Engineer: The target is the bacterial tRNA threonylcarbamoyladenosine biosynthesis protein TsaE: MSRYDSRQMPHVLDIVSHSAAQTVRIGHRLGELLGPGDTLLLYGDFGAGKTHLTKGIAQGLGSDDMVNSPSFVLINEYRSGLAHRRAPIYHIDLYRIEDPAALVGIGLDDALDGHGICVIEWAERLDALLPPEHLAIHLRHVSETKRSLRFEPHGQRAADLIESLKRTAFA

The starting antibody Fv, numbered sequentially along each chain, is: VH: QVQLVQSGAEVKKPGASVKVSCKASGYTETWYLMHWVRQAPGQGLEWMGRISIFRGTTKYAPRLQDRVTMTRDTSTSTVYMELSSLRSEDTAVYYCAREEENEGFQYWGQGTTVTVSS VL: DVVMTQSPLSLPVTLGQPASISCKSSQSSVYIGGHSLLHWFQQRPGQSPRRLIYKGSNRASGVPDRFSGSGSGTDFTLKISRVEAEDVGVYYCMQHLGGLRTFGQGTRLEIK

Modelled complex:
């Protein structure tokens, strides 16, 4: 049974997370489903839970690397630990990108078109460079302990990811 | 062990097209890009473009993008490069090369000689 | 319009002596996760190229430790500490930029 209104975008999933730990667990479940070439765009203000979600995602991919904001380097790389899903995890933070011309030279194309898994924070900076297939995740502060997560798939692969997440995480 | 085996030499007339194949064996769990690189007689290496095996997406060198097409057949582990509107300056050895994890080209095919002459 | 310039283009070397090859780019190489995406390849006479160094300074499997790479940004160097007869061939750098790959023009290493 679909958990979304047919008058909304198909395959949209809305979740309320009741704690930082739950946000990490949601990320973990999503990470277990990710594979090479998947792109996640994280939207939300500071404190909305983007880093907690990214930590969970890295854990679900079997990474032992410490997940930190990549703000100085722009693109951090973590190693996946799962043998059958080995791919680099590119954690990209576009907060500091003020000039659109700078997007060309930072290696975004190499990260997006490679075999890696891309997690992009502050994706509104991408505008005209937005990858056509991606999973958009909107995080919003609801209360001290609660966060709203809205998963909006773009393209068939992202839609399949959300349907798998519904079946394995919430069944 | 990964091995890339390319199709045999081709002789073509100007204006024709050529399609070179590259068959991979020893496949691993790591996803990869397949690149094509050519080398004219006595010259250096020229990158032509690449195809993502997982995504099927392509990126071509701007100088060639109007004439080159790369495709893959995952059921046979084979990648194809087609170059159209051939000119004499397209005479070269054409290599396929596999790249994993943005680490440059770990595996290279044996090369395919394409001769364009009238 | 990235231009990759190697110097020297021809490098005659006495056996056992060091060799150094410079690779300079008109624009900085892509930098991801603490590494410049710049690589070095060797092509021995009559053979396909093979990878020597990847991501600036990492030696590929099976490459002798007499080969080393260094540099960042626009300037990179390949060094051979003691040239051996099997090192004869042409050496190429290649960088990533804007999703494209660009080779240098090559450096031909020969024994004097």

Analyst: All structures and effects here are predicted rather than measured, and real binding may differ.

Engineer: What happens with T to D at VH position 30, in CDR-H1, and G to N at VL position 33, in CDR-L1?

Analyst: The pair is expected to hurt, so the start remains the running best. VH T30 has no lasting contact, while VL G33 forms a backbone hydrogen bond with target I75. Glycine allows backbone shapes that may suit this pairing, but the variant cannot be placed reliably, and neither substitution can be singled out.

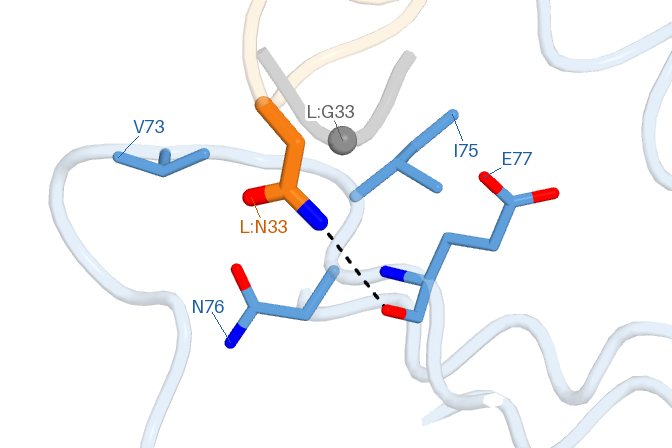
G to N at VL position 33 near target I75 and E77, with the old residue gray, the new orange and the target blue. Here and below, any dashes link polar atoms that lie close in one sampled model; the text follows the consensus of the predictions, so the two can differ.

Engineer: How about L to Y at VH position 33, N to L at VH position 102 and I to L at VL position 32?

Analyst: That variant comes out behind in the prediction. In the running best, VH L33 rests against target H115, VH N102 in CDR-H3 hydrogen bonds to target Y90, and VL I32 lies against target I75 and Y90. Leucine cannot make asparagine's side-chain hydrogen bond, which may matter, though the new arrangement is too uncertain to tell.

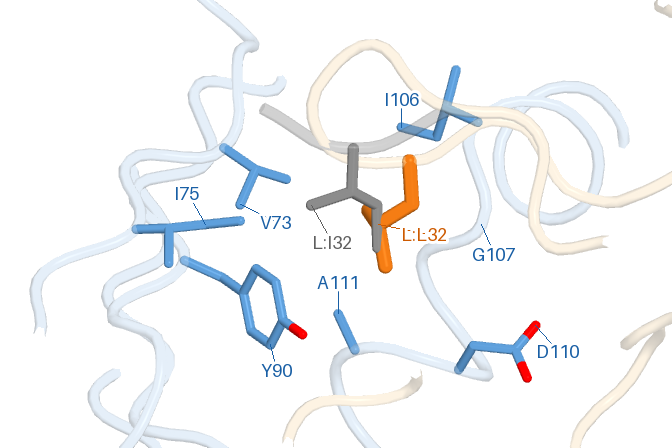
I to L at VL position 32, near target I75 and Y90.

Engineer: And F to Y at VH position 54, I to V at VL position 32 and L to P at VL position 97?

Analyst: Predicted affinity decreases sharply, and no dependable placement emerges. Beforehand, VH F54 covers target P36 and G37, and VL L97 in CDR-L3 meets target G105. An added hydroxyl, a shorter side chain beside target I75 and a proline constraining the loop could each disturb the fit.

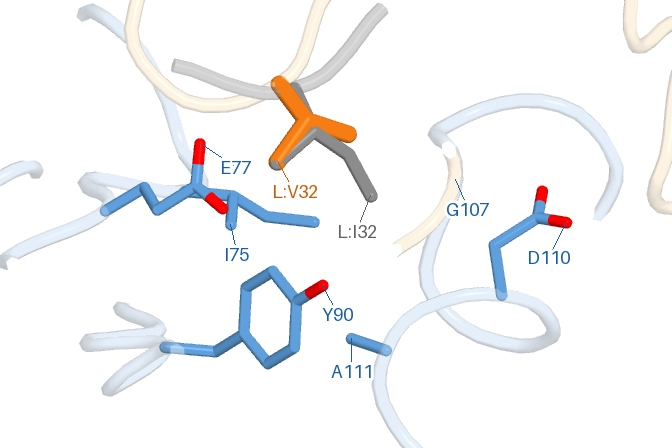
I to V at VL position 32, near target I75, Y90 and A111.

Engineer: What does R to A at VH position 55, in CDR-H2, do alone?

Analyst: It is predicted to stabilize the complex and becomes the running best. The arginine hydrogen bonds to the backbone of target L112, whereas alanine only grazes target P36. The antibody shifts, bringing VH Y27 against target H84 and VH W31 against target G35 and A87. VH K59 loses its salt bridge to target D109, and VH N102 its bond to target Y90. The benefit may come from this repositioning more than from alanine itself.

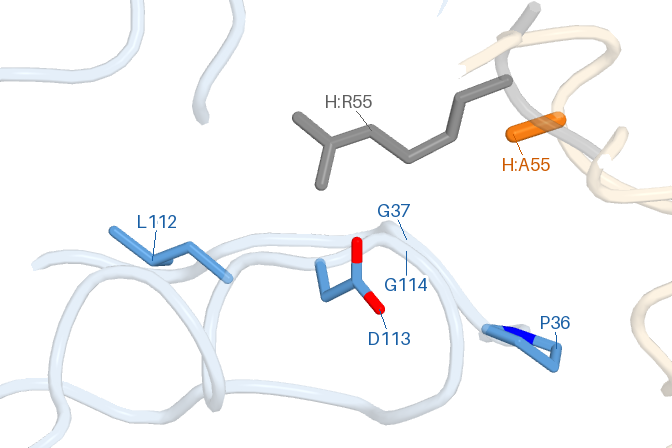
R to A at VH position 55, near target P36 and L112.

Engineer: From there, what about W to T at position 31, L to S at position 33 and E to D at position 101, all in VH?

Analyst: This is expected to hurt badly. In the running best, VH W31 lies among target G35, P36, L61, R85, R86, A87 and I117. VH L33 meets target H115, and VH E101 forms a salt bridge with target R79. All three replacements are smaller, so lost packing is a plausible cause, but the variant has no trustworthy structure to confirm it.

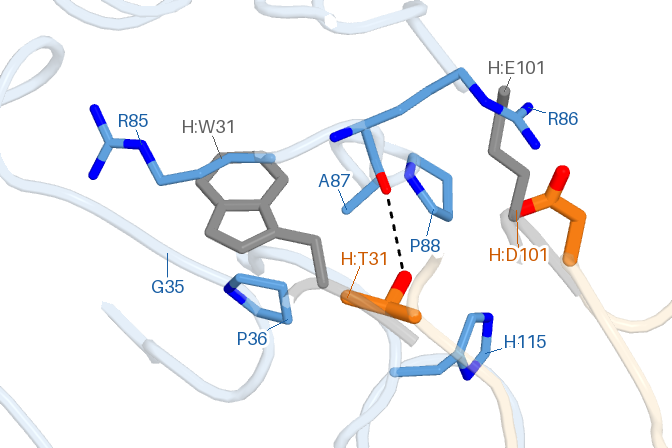
W to T at VH position 31 and E to D at VH position 101, near target P36, R86 and P88.

Engineer: What about S to V at VH position 52 with Y to G at VL position 31?

Analyst: Predicted affinity increases, and both carry forward. VH S52 hydrogen bonds to the backbone of target G114, and valine replaces that with nonpolar packing on the same residue. VL position 31 only skims the target either way. VH F54 gains contact with target L34, while VH R50 loses its salt bridge to target D113. Closer packing by CDR-H2 may explain the gain, though the substitutions share the credit.

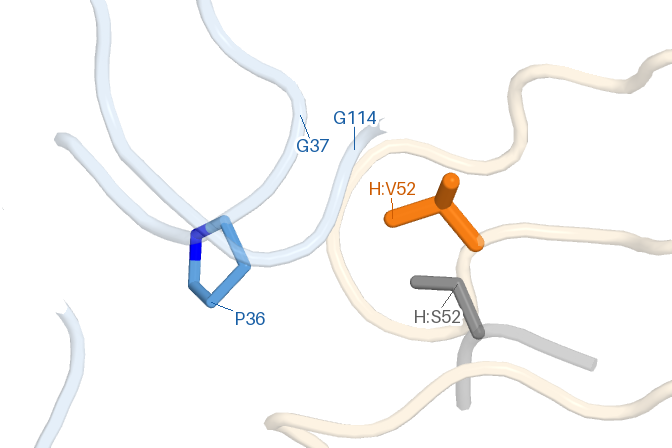
S to V at VH position 52, near target P36, G37 and G114.

Engineer: How does E to D at VH position 29 fare?

Analyst: It comes out about level in the prediction and is not kept. Glutamate leans on target H84, which the shorter aspartate hardly reaches. That suggests this CDR-H1 contact contributes little.

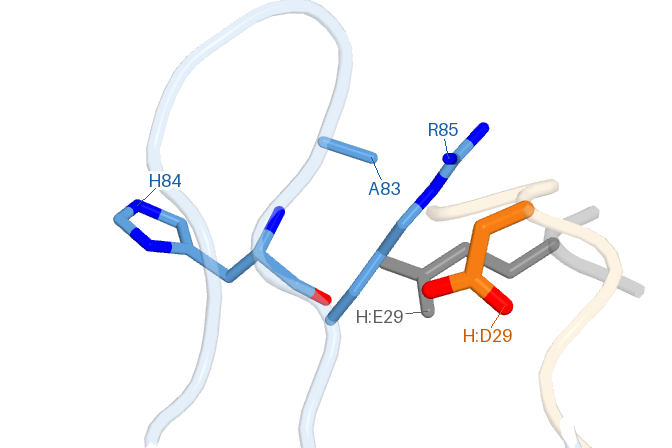
E to D at VH position 29, near target H84 and R85.

Engineer: Suppose VH takes E to F at position 29, A to T at position 55 and E to D at position 101?

Analyst: Predicted affinity is essentially unchanged, so the running best stays. VH F29 loses hold of target H84, but VH T55 reaches beyond target G37 to D38 and R157. VH D101 keeps the salt bridge to target R79 and adds one to target R85. Gains and losses may cancel, and the shorter acid appears tolerable in this setting.

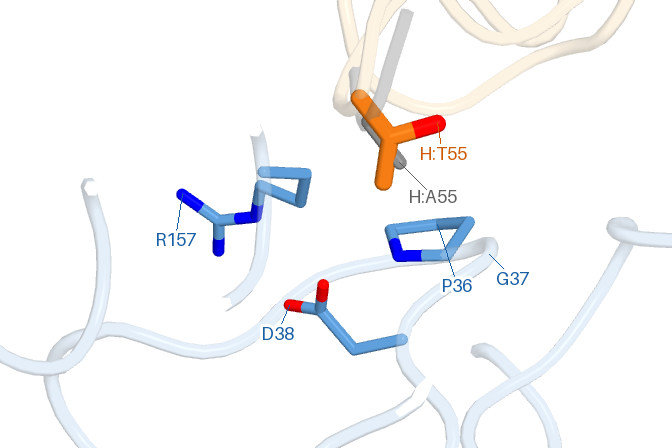
A to T at VH position 55, near target G37, D38 and R157.

Engineer: What if the original residue returns, with A to R at VH position 55?

Analyst: It is expected neither to help nor to hurt, and alanine stays. Arginine now has different partners: it hydrogen bonds to the backbone of target G37 and forms salt bridges with target D38 and E133. It also sits near the positive target R157. That repulsion, plus the cost of stripping water from charged groups, may offset the new bonds.

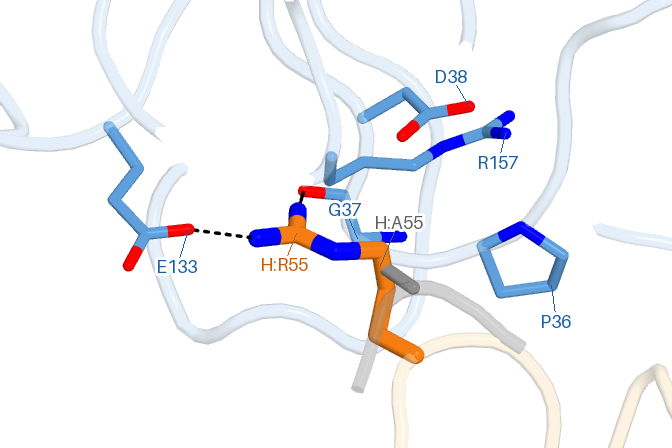
A to R at VH position 55, near target D38, E133 and R157.

Engineer: And E to F at position 29, E to M at position 101 and N to F at position 102, all in VH?

Analyst: Together they are predicted to destabilize the complex severely. VH F29 again finds no stable partner. VH M101 lies against target P88 and H115 but gives up the salt bridge to target R79. VH F102 touches target D110 and H115, without asparagine's hydrogen bond to that aspartate. Nonpolar contact seems a poor replacement for these polar CDR-H3 interactions.

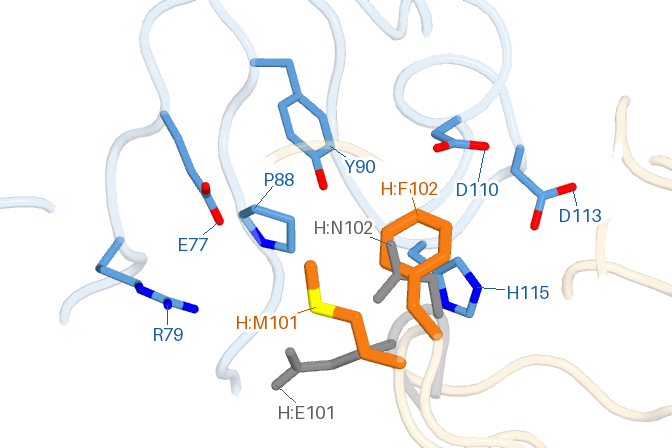
E to M at VH position 101 and N to F at VH position 102, near target R79, D110 and H115.

Engineer: What does G to N at VL position 33 do by itself?

Analyst: Predicted affinity holds about steady, and glycine is retained. In this running best, VL G33 has no persistent contact, and asparagine adds a hydrogen bond to target E77 without evident benefit. This doesn't pin the earlier loss on VH D30, because there the glycine has a bond to target I75 at stake.

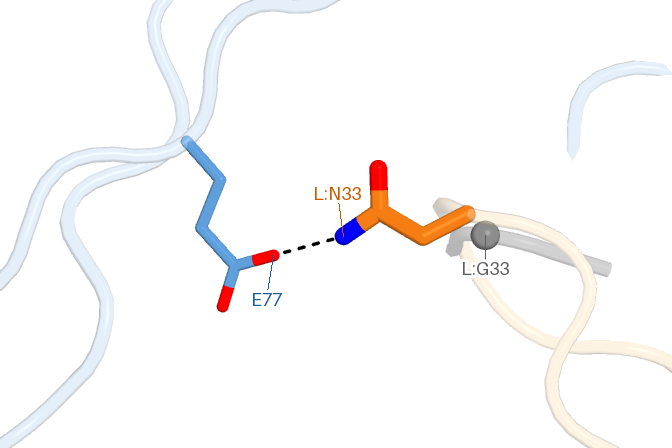
G to N at VL position 33, near target E77.

Engineer: What about combining E to D at VH position 29, A to R at VH position 55 and H to Q at VL position 35?

Analyst: The combination comes out ahead in the prediction and becomes the running best. VH D29 brushes target H84 and R85, VH R55 again bridges to target D38 and E133, and VL position 35 has no regular contact before or after. Elsewhere, VH R50 regains target D113 and VH E101 meets target P88. Both VH substitutions are neutral alone and the VL one is never isolated, so the contacts don't clearly explain the gain.

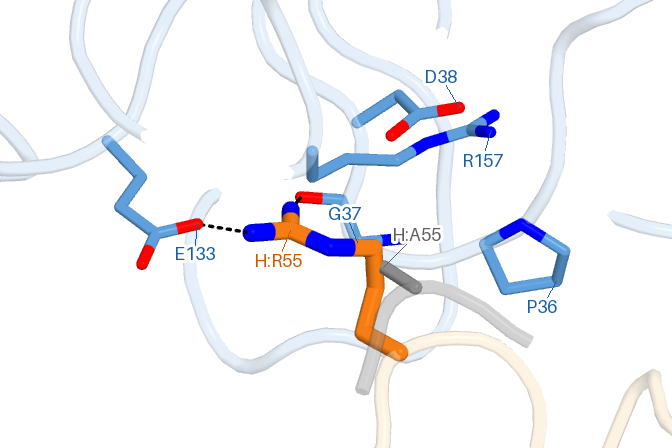
A to R at VH position 55, near target G37, D38 and E133.

Engineer: How does L to Y at VH position 33 do on its own?

Analyst: It falls far behind in the prediction. Leucine simply rests on target H115, while tyrosine adds hydrogen bonds to target D113 and the backbone of target H115. However, VH V52 loses target G114, VH E101 loses target P88, and VL G98 loses its backbone bond to target D109. The larger ring probably displaces its neighbours, costing more than its bonds return.

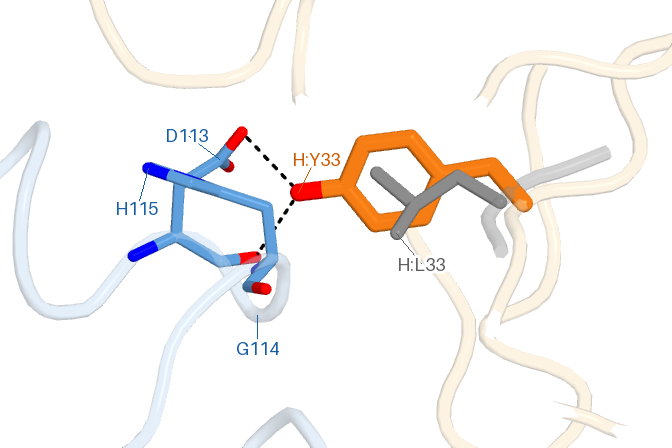
L to Y at VH position 33, near target D113, G114 and H115.

Engineer: And D to P at VH position 29, F to W at VH position 54 and L to Y at VL position 37?

Analyst: Predicted affinity decreases steeply. VH P29 settles against target H84. VH W54 hydrogen bonds to the backbone of target P36 but lacks phenylalanine's contacts with target L34, G35 and R157. VL Y37 bonds to target E77, where leucine lies against target D110. The antibody shifts, and VH N102 loses its bond to target D110. The larger aromatics may force that move, though no substitution is isolated.

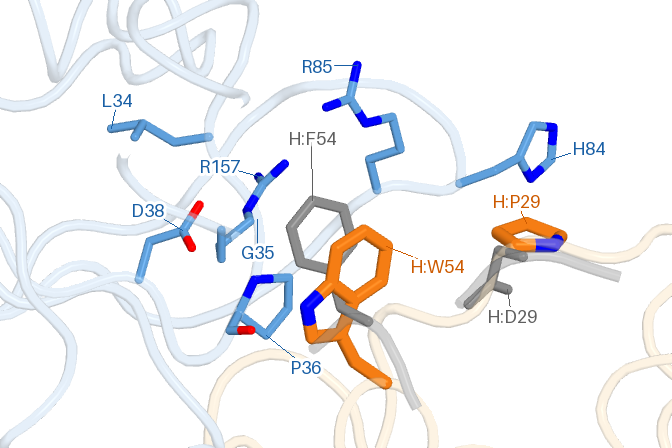
F to W at VH position 54 and D to P at VH position 29, near target P36, H84 and R157.

Engineer: What about N to F at VH position 102 alone?

Analyst: It is expected to hurt greatly. Phenylalanine sits against target P88, Y90 and H115 but cannot hydrogen bond to target D110. VH F54 also loses target L34, and VH R55 its bond to target G37. This site seems to need a compact polar residue, consistent with the other losing variants that replace this asparagine.

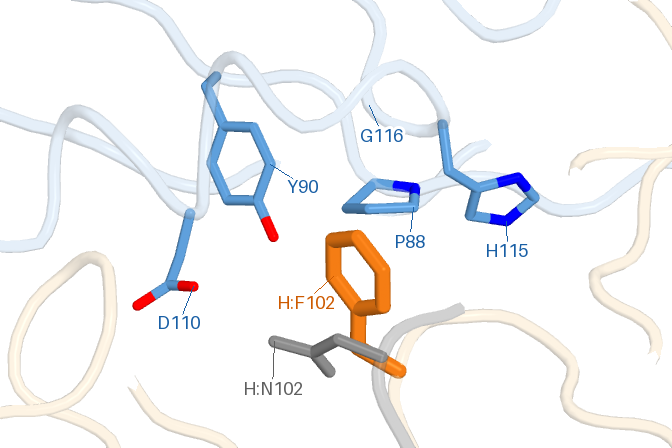
N to F at VH position 102, near target Y90, D110 and H115.

Engineer: Which design is best overall?

Analyst: The one carrying VH D29 and V52 with VL G31 and Q35, and with VH R55 restored. It comes out far ahead of the start in the prediction, with a confidently modelled interface: VH: QVQLVQSGAEVKKPGASVKVSCKASGYTDTWYLMHWVRQAPGQGLEWMGRIVIFRGTTKYAPRLQDRVTMTRDTSTSTVYMELSSLRSEDTAVYYCAREEENEGFQYWGQGTTVTVSS VL: DVVMTQSPLSLPVTLGQPASISCKSSQSSVGIGGQSLLHWFQQRPGQSPRRLIYKGSNRASGVPDRFSGSGSGTDFTLKISRVEAEDVGVYYCMQHLGGLRTFGQGTRLEIK

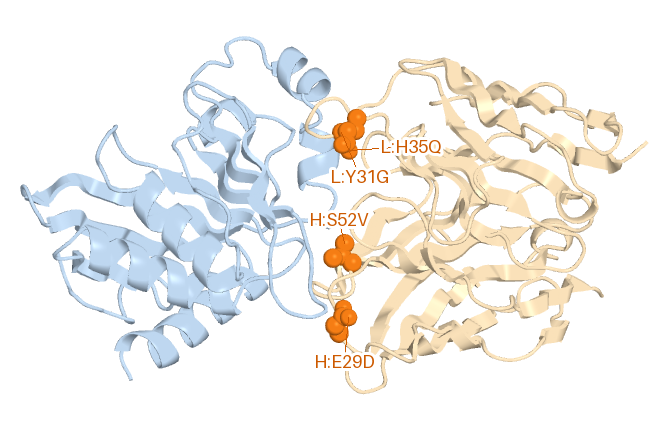
The whole final complex, with the target pale blue, the binder pale orange and side chains that differ from the start as orange spheres.

Engineer: So what does this target want from a binder?

Analyst: The predictions favor nonpolar packing of the appropriate size: VH W31 and F54 around target P36, VH L33 and V52 on target H115 and G114, and VL I32 against target I75 and Y90. They also favor an acid at VH position 101 for target R79, VH N102 as a hydrogen bond donor to target D110, and VH R50 and VL R101 facing target D113. VH positions 29 and 55 appear more tolerant. They argue against tyrosine at VH position 33 and hydrophobic residues at VH position 102. Less certainly, since the evidence comes from combined substitutions, they discourage shrinking VH W31 or enlarging VH F54.